Designing a minibinder against a bacterial carbonic anhydrase

The target was a bacterial carbonic anhydrase: MQSSVISSASRFRTEVFPRRGDLYRHLAQNGQQPKALVISCADSRVIPEEIMQSGPGEIFVCRNAGNIVPPTAQFTGGVSASIEYAVVVLGVRDIVICGHSDCGAMKALLQPDSLKTMPNVQAWLRHADAARCVVCESYPDLESKAAARALAMENVALQLNHLRTHASVAARLARGEMTLHGWFFDLETGGLLALDGKKERFVEVAEGAEMPVAVTAAERRVA

The starting binder was a 65-residue miniprotein: EEYKATDEDGEIILYLRFFEENGKRKIALYDEDGRELARARDTPKSLKALFELYLRGFRVKLERR

Predicted structure:
């Protein structure tokens, strides 16, 4: 028996596409020019397009378990390719790392026995291990829900550091052509916190206010 | 005991409960529906962390329930 979400794909052309047909045809004929790259969790409750009120073609989205960016290395992966394509080919000038509350990947990282039967997930989540250490050593008295929330925020900061190790990003930052953002989305309230790079903490974003940025290109002057 | 946390407009943000479990003092946070949001040991560091994690950006008034 085919699930309703699978069978619904057969009706997109007649039930959905006509409402936006001119937009889709324009994108097909002229290509995409997204305003930002968004790296968010694959959690089915986190929809970057809804959070950013974006339609087709407006954002370039890369999703994975835990909104992770591996640091640059000799090996190539899907996340590094997506970053390079978005930056070099599509010319995005903003990159967002978006974590969220009740993150399954962060909870699993705090429960290592749960990973014994999932070696690929275990290996993937090692890219967040420094954030786990920070939380466990800084807040040993937080119980599981609070610890996971702290870890989700700390992980966003860590993944922003990893993002800066990618050559295409580093080059644009050095030339003043790139802005990096760290967000935390609360599933229960719809609230969004943004990492403020000057204050080095997440802050609540007032409605209509300018978004705090995690890294501004103007902060870097190196030979 | 139990406290309600309100913002500067008097709107309820969450509830706090201080209690003892297995000989240890603890704090729990609850929403308006009574659902538990978080727990920690009752220490100044933990209380500060819970405020930063769940009450950031609010001027909070605590009132005993």
């Amino acid at each position: 028996m085919q699930s309703s979400v699978i069978s619904s794909a057969s009706r997109f052309r007649t039930e959905v596409f006509p409402r936006r047909g001119d937009l889709y045809r324009h994108l097909a004929q002229n290509g995409q020019q997204p305003k930002a790259l968004v790296i968010s969790c694959a959690d089915s409750r986190v929809i970057p397009e809804e959070i950013m009120q974006s339609g087709p073609g407006e954002i370039f989205v890369c999703r994975n378990a835990g909104n992770i960016v591996p640091p640059t290395a000799q090996f190539t992966g899907g996340v590094s390719a997506s970053i390079e394509y978005a930056v070099v080919v599509l010319g995005v000038r903003d990159i967002v790392i978006c974590g969220h509350s009740d993150c399954g990947a962060m909870k699993a990282l705090l429960q290592p026995d749960s990973l014994k039967t999932m070696p690929n997930v275990q290996a993937w989540l090692r890219h967040a291990d420094a954030a786990r250490c920070v939380v466990c050593e800084s807040y040993p008295d937080l119980e599981s829900k609070a610890a996971a929330r702290a870890l989700a925020m700390e992980n966003v900061a860590l993944q922003l550091n990893h993002l800066r190790t990618h050559a295409s990003v580093a080059a644009r930052l050095a030339r003043g052509e790139m802005t990096l953002h760290g967000w935390f989305f609360d599933l229960e309230t719809g609230g969004l916190l943004a990492l403020d790079g000057k204050k080095e903490r997440f802050v609540e974003v007032a409605e209509g206010a300018e978004m705090p940025v995690a890294v501004t290109a103007a902060e870097r002057r190196v030979a | 005991e139990e406290y309600k946390a309100t913002d500067e407009d008097g709107e309820i943000i969450l509830y706090l409960r201080f209690f003892e479990e297995n000989g240890k003092r603890k704090i729990a946070l609850y929403d308006e529906d009574g659902r538990e949001l978080a727990r920690a040991r009752d220490t100044p560091k933990s209380l500060k962390a819970l405020f930063e994690l769940y009450l950031r950006g609010f001027r909070v008034k605590l009132e005993r329930r």

All structures and binding effects described here were computed, and experiments might show something different.

The first round changed the binder's R41 to serine, R41S, which was predicted to weaken binding. Both residues lay against the target's D141 and formed a backbone hydrogen bond with it from the binder's fourth strand, so the contacts did not explain the loss. Arginine's positive charge may have helped beside the aspartate.

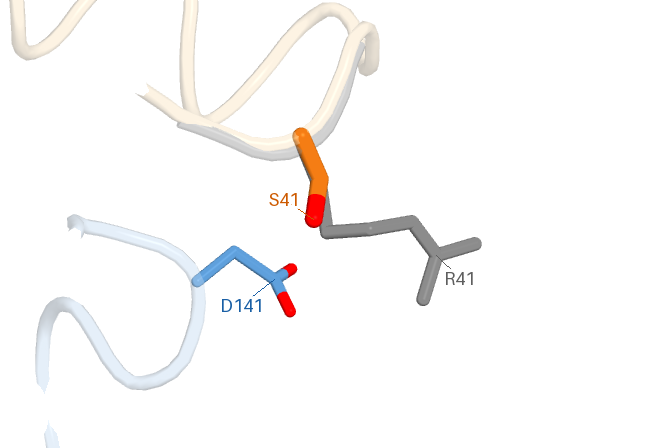
R41S is shown beside the target's D141, with the old side chain gray, the new one orange and target residues blue. Here and below, any dashes link polar atoms that lie close in one sampled model; the text counts only contacts that most of the models share.

In the second round, K26Q/R39K/G57D was computed to be strongly unfavorable. K26, on the third strand, had formed a salt bridge with the target's E143, which neutral glutamine only grazed. K39 preserved arginine's backbone hydrogen bond to E143, while D57, in a loop, gained contact with the target's V203 and E204. The lost bridge and an acid placed beside E204 were both plausible costs.

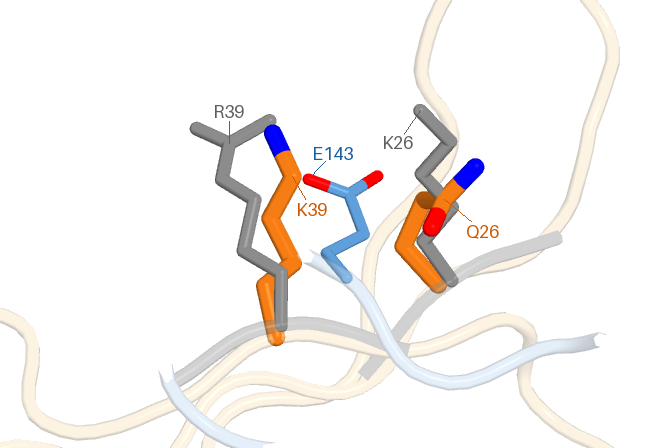
R39K and K26Q are shown with the target's E143.

R35Q/R39K/L53F was predicted to weaken binding greatly. Glutamine gave up the salt bridge from loop residue R35 to the target's E188. On the binder's helix, L53 had nestled against the target's A146, R149, A150 and M153. The bulkier phenylalanine reached Y139 but no longer rested against A146 or R149, although the backbone hydrogen bond to R149 survived. Lost charge pairing or a poorer fit could have been responsible.

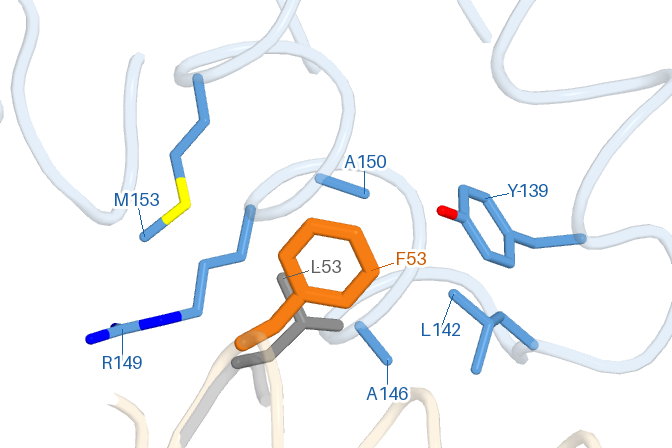
L53F is shown among the target's Y139, L142, A146, R149, A150 and M153.

The next round, T6V/K24R/R39Q/S46G, was also computed to be highly unfavorable. Positions 6 and 24 lay off the interface, and Q39 kept the contacts with E143. The binder's T43 gained a hydrogen bond to the target's D141, but on the helix K45 lost its bond to S138 and L53 lost its hold on R149. Glycine, a poor helix former, may have unsettled this segment from position 46.

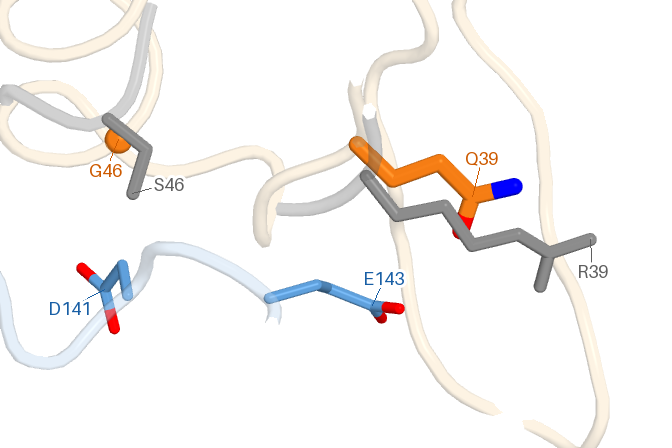
R39Q and S46G are shown with the target's D141 and E143.

F51L left predicted binding essentially unchanged. Neither side chain at this helix position engaged the target. Elsewhere, the binder's A38 gained contact with A146 while A49 lost contact with L142. The starting design remained the running best.

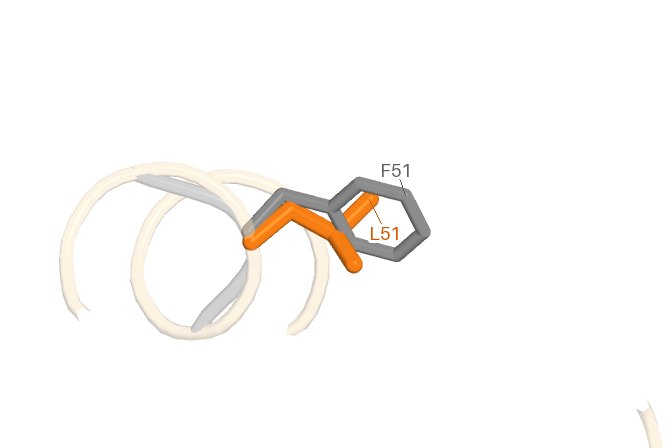
F51L is shown with no target residue close enough to draw.

For K45N/S46L/R56Q, the prediction was much weaker binding. The variant could not be placed reliably on the target, so its contacts were unknown. K45 had hydrogen-bonded to the backbone of the target's S138, and loop residue R56 to that of F202. The shorter amides may have fallen short, or leucine may have crowded the space beside D141 and L142.

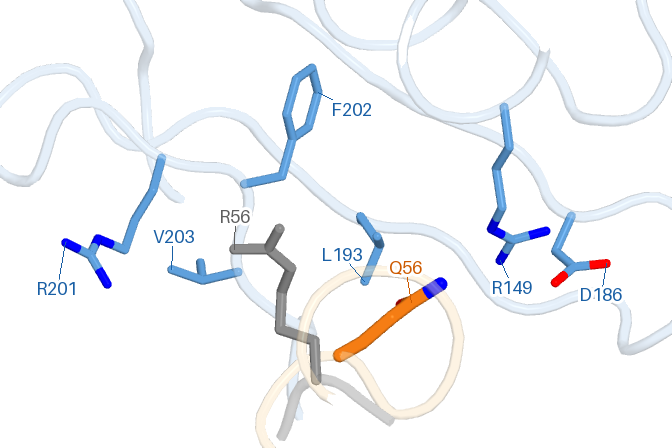
R56Q is overlaid on the earlier pose near the target's R149, L193, R201 and F202.

K45S alone was computed to be unfavorable. Serine lost the hydrogen bond to S138 and found no other partner, suggesting that lysine's reach mattered.

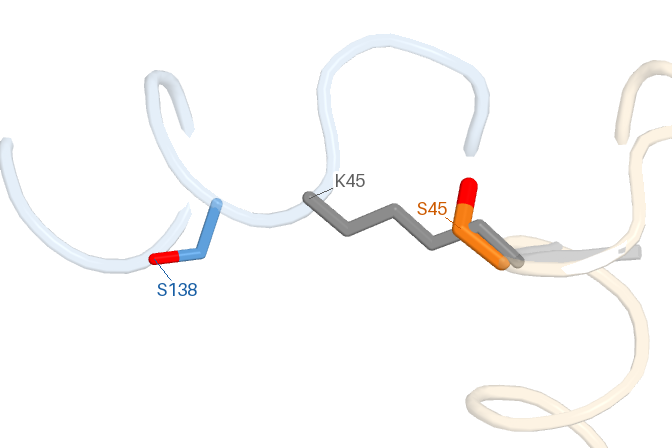
K45S is shown with the target's S138.

R39K/L53F/G57T was predicted to weaken binding severely, and it yielded no trustworthy binding geometry. Phenylalanine may again have fitted poorly at position 53, or branched threonine may have strained a loop that relied on glycine's flexibility. Neither could be separated from R39K.

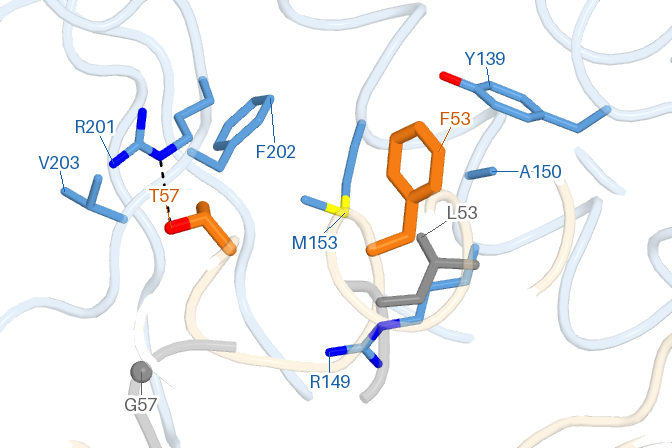
L53F and G57T are shown near the target's Y139, R149, A150, M153 and F202.

The ninth round, F51L/Y54W/F58Y/R59D, was predicted to strengthen binding. On the helix, Y54 had leaned on the target's R149, and the broader tryptophan covered A146 as well. The binder's R56 traded its hydrogen bond to F202 for contact with L193 and a salt bridge to E204. Meanwhile, E36 lost its bond to the target's K145, and L50 loosened from L142. Positions 51, 58 and 59 made no lasting contact. The wider aromatic surface and the new bridge were plausible contributors, but only F51L had been tried alone, with little effect. All four changes entered the running best.

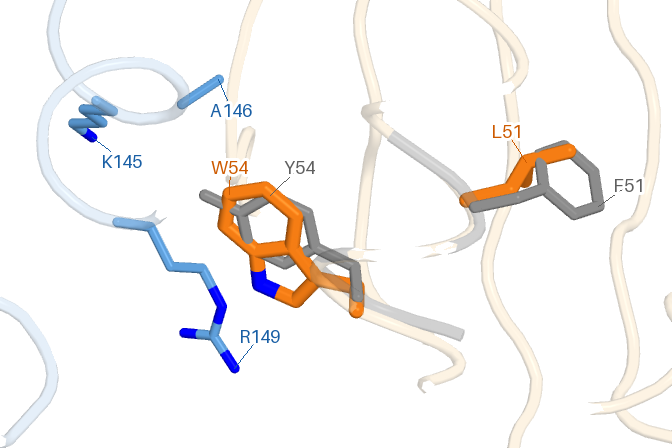
Y54W and F51L are shown with the target's K145, A146 and R149.

Against this new running best, R39K/S46Q/L53M was computed to be very unfavorable, and its placement was uncertain. Glutamine added bulk where serine had skimmed D141 and L142, while flexible methionine may have filled leucine's site less snugly.

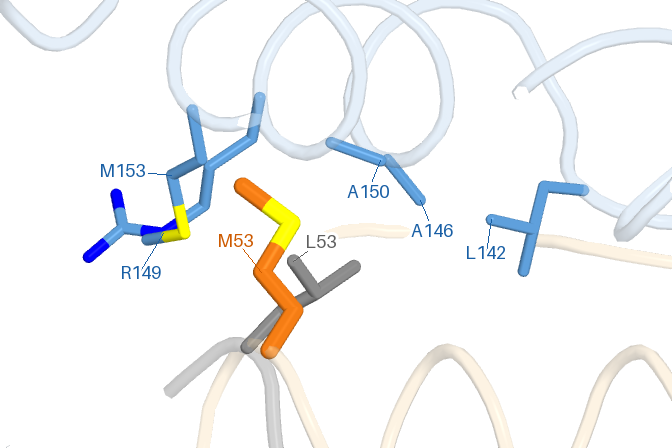
L53M is overlaid on the earlier pose among the target's L142, A146, R149, A150 and M153.

The single change L50E was predicted to weaken binding sharply, leaving no dependable model of the complex. L50 had only brushed the target's L142 and A146, but both are nonpolar. Glutamate probably paid heavily for burying its charge there, or disturbed the binder's own helix packing.

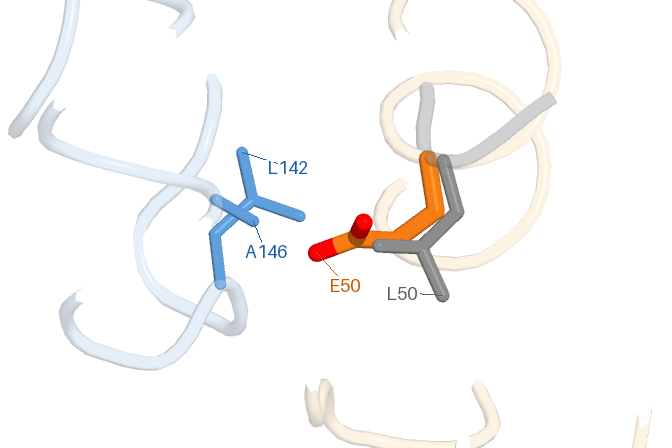
L50E is overlaid on the earlier pose beside the target's L142 and A146.

R41S/L53K/R56L was likewise computed to be strongly unfavorable, with no well-defined bound position. It repeated the first round's unfavorable change, put a positive charge where leucine had met a largely nonpolar patch beside the target's R149, and removed the arginine that paired with E204. Any of these could have contributed.

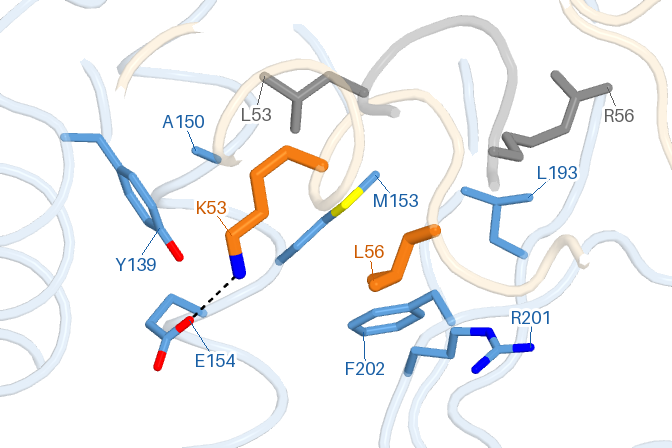
L53K and R56L are shown near the target's Y139, A150, M153, L193 and F202.

T6V/S46A/L55A was computed to be favorable. V6 and A55 stayed clear of the target, and A46 touched D141 and L142 as lightly as serine had. The contacts shifted elsewhere: the binder's T43 hydrogen-bonded to D141, K45 settled against S138 and L50 returned to L142, although L53 drew away from M153. Small, helix-favoring alanine may have steadied position 46, but its effect was not isolated. All three changes were carried forward.

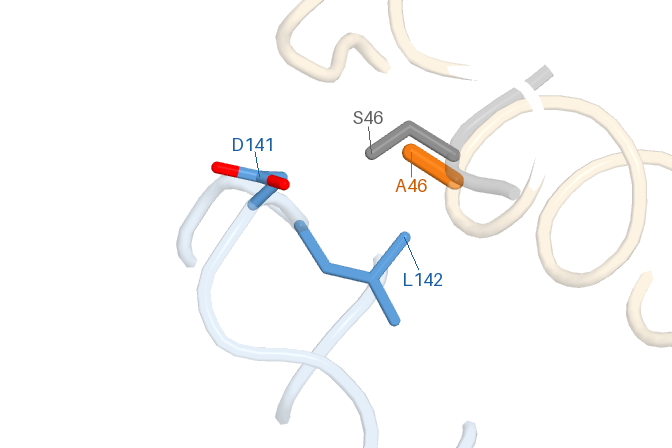
S46A is shown with the target's D141 and L142.

D59E made no appreciable difference to predicted binding. By this stage, loop residue D59 formed a salt bridge with the target's R201, and glutamate did the same. Either acid apparently had enough reach, and aspartate was retained.

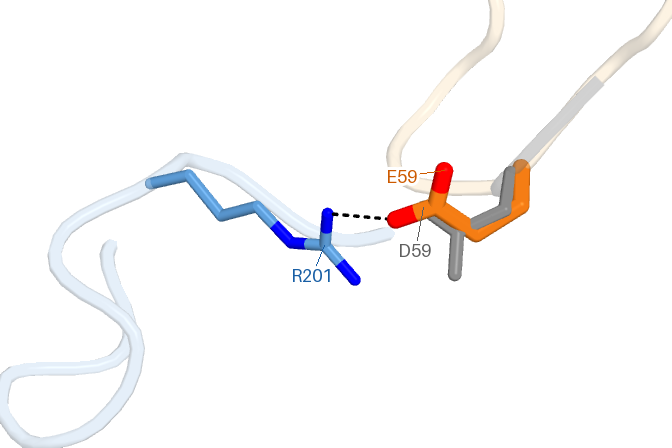
D59E is shown with the target's R201.

E52R was predicted to strengthen binding, and it joined the running best. E52, on the helix, had no regular partner on the target, while arginine came near the target's R201, a like charge. The contacts therefore did not explain the gain.

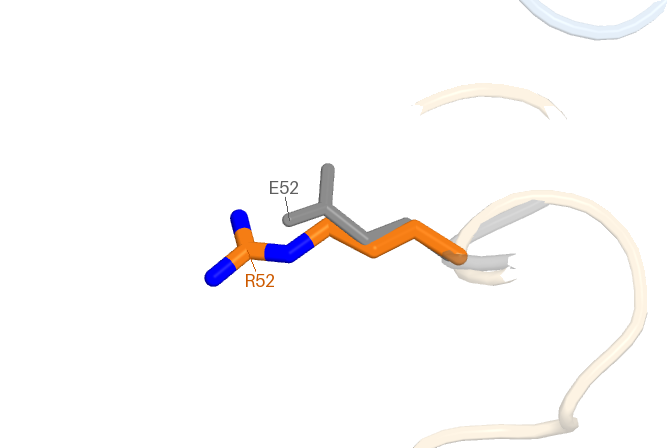
E52R is shown with no target residue near enough to be drawn.

That variant was the best overall. It carried T6V/S46A/F51L/E52R/Y54W/L55A/F58Y/R59D and was predicted to bind much more strongly than the starting design, through a confidently modelled interface. Its sequence was: EEYKAVDEDGEIILYLRFFEENGKRKIALYDEDGRELARARDTPKALKALLRLWARGYDVKLERR

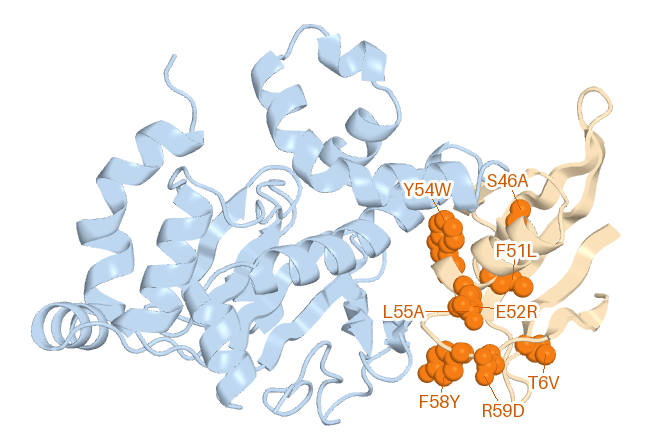
The final complex is shown with the target pale blue, the binder pale orange and the changed side chains as orange spheres.

Taken together, the predictions favored a binder whose strand paired, through the backbones of R39 and R41, with the target's acidic loop at E143 and D141. Positive side chains suited this region, with arginine preferred to serine at 41 and K26 bridging to E143, while R35 paired with E188 in another target loop. On the helix, they favored long lysine at 45 to reach S138, small alanine at 46, and nonpolar A49, L50, L53 and W54 over the target's Y139, L142, A146, R149 and A150. Arginine was preferred at 52 for reasons that remained unclear. In the following loop, R56 and Y58 engaged the target's E204, and either acid at 59 paired with R201.

The clearest things to avoid were glutamate at 50 and serine at 41 or 45, each computed to be unfavorable alone. Replacing K26, R35, R39, L53, R56 or G57, or putting glycine or a bulky residue at 46, also accompanied large predicted losses, but only in combinations, so those warnings were less certain.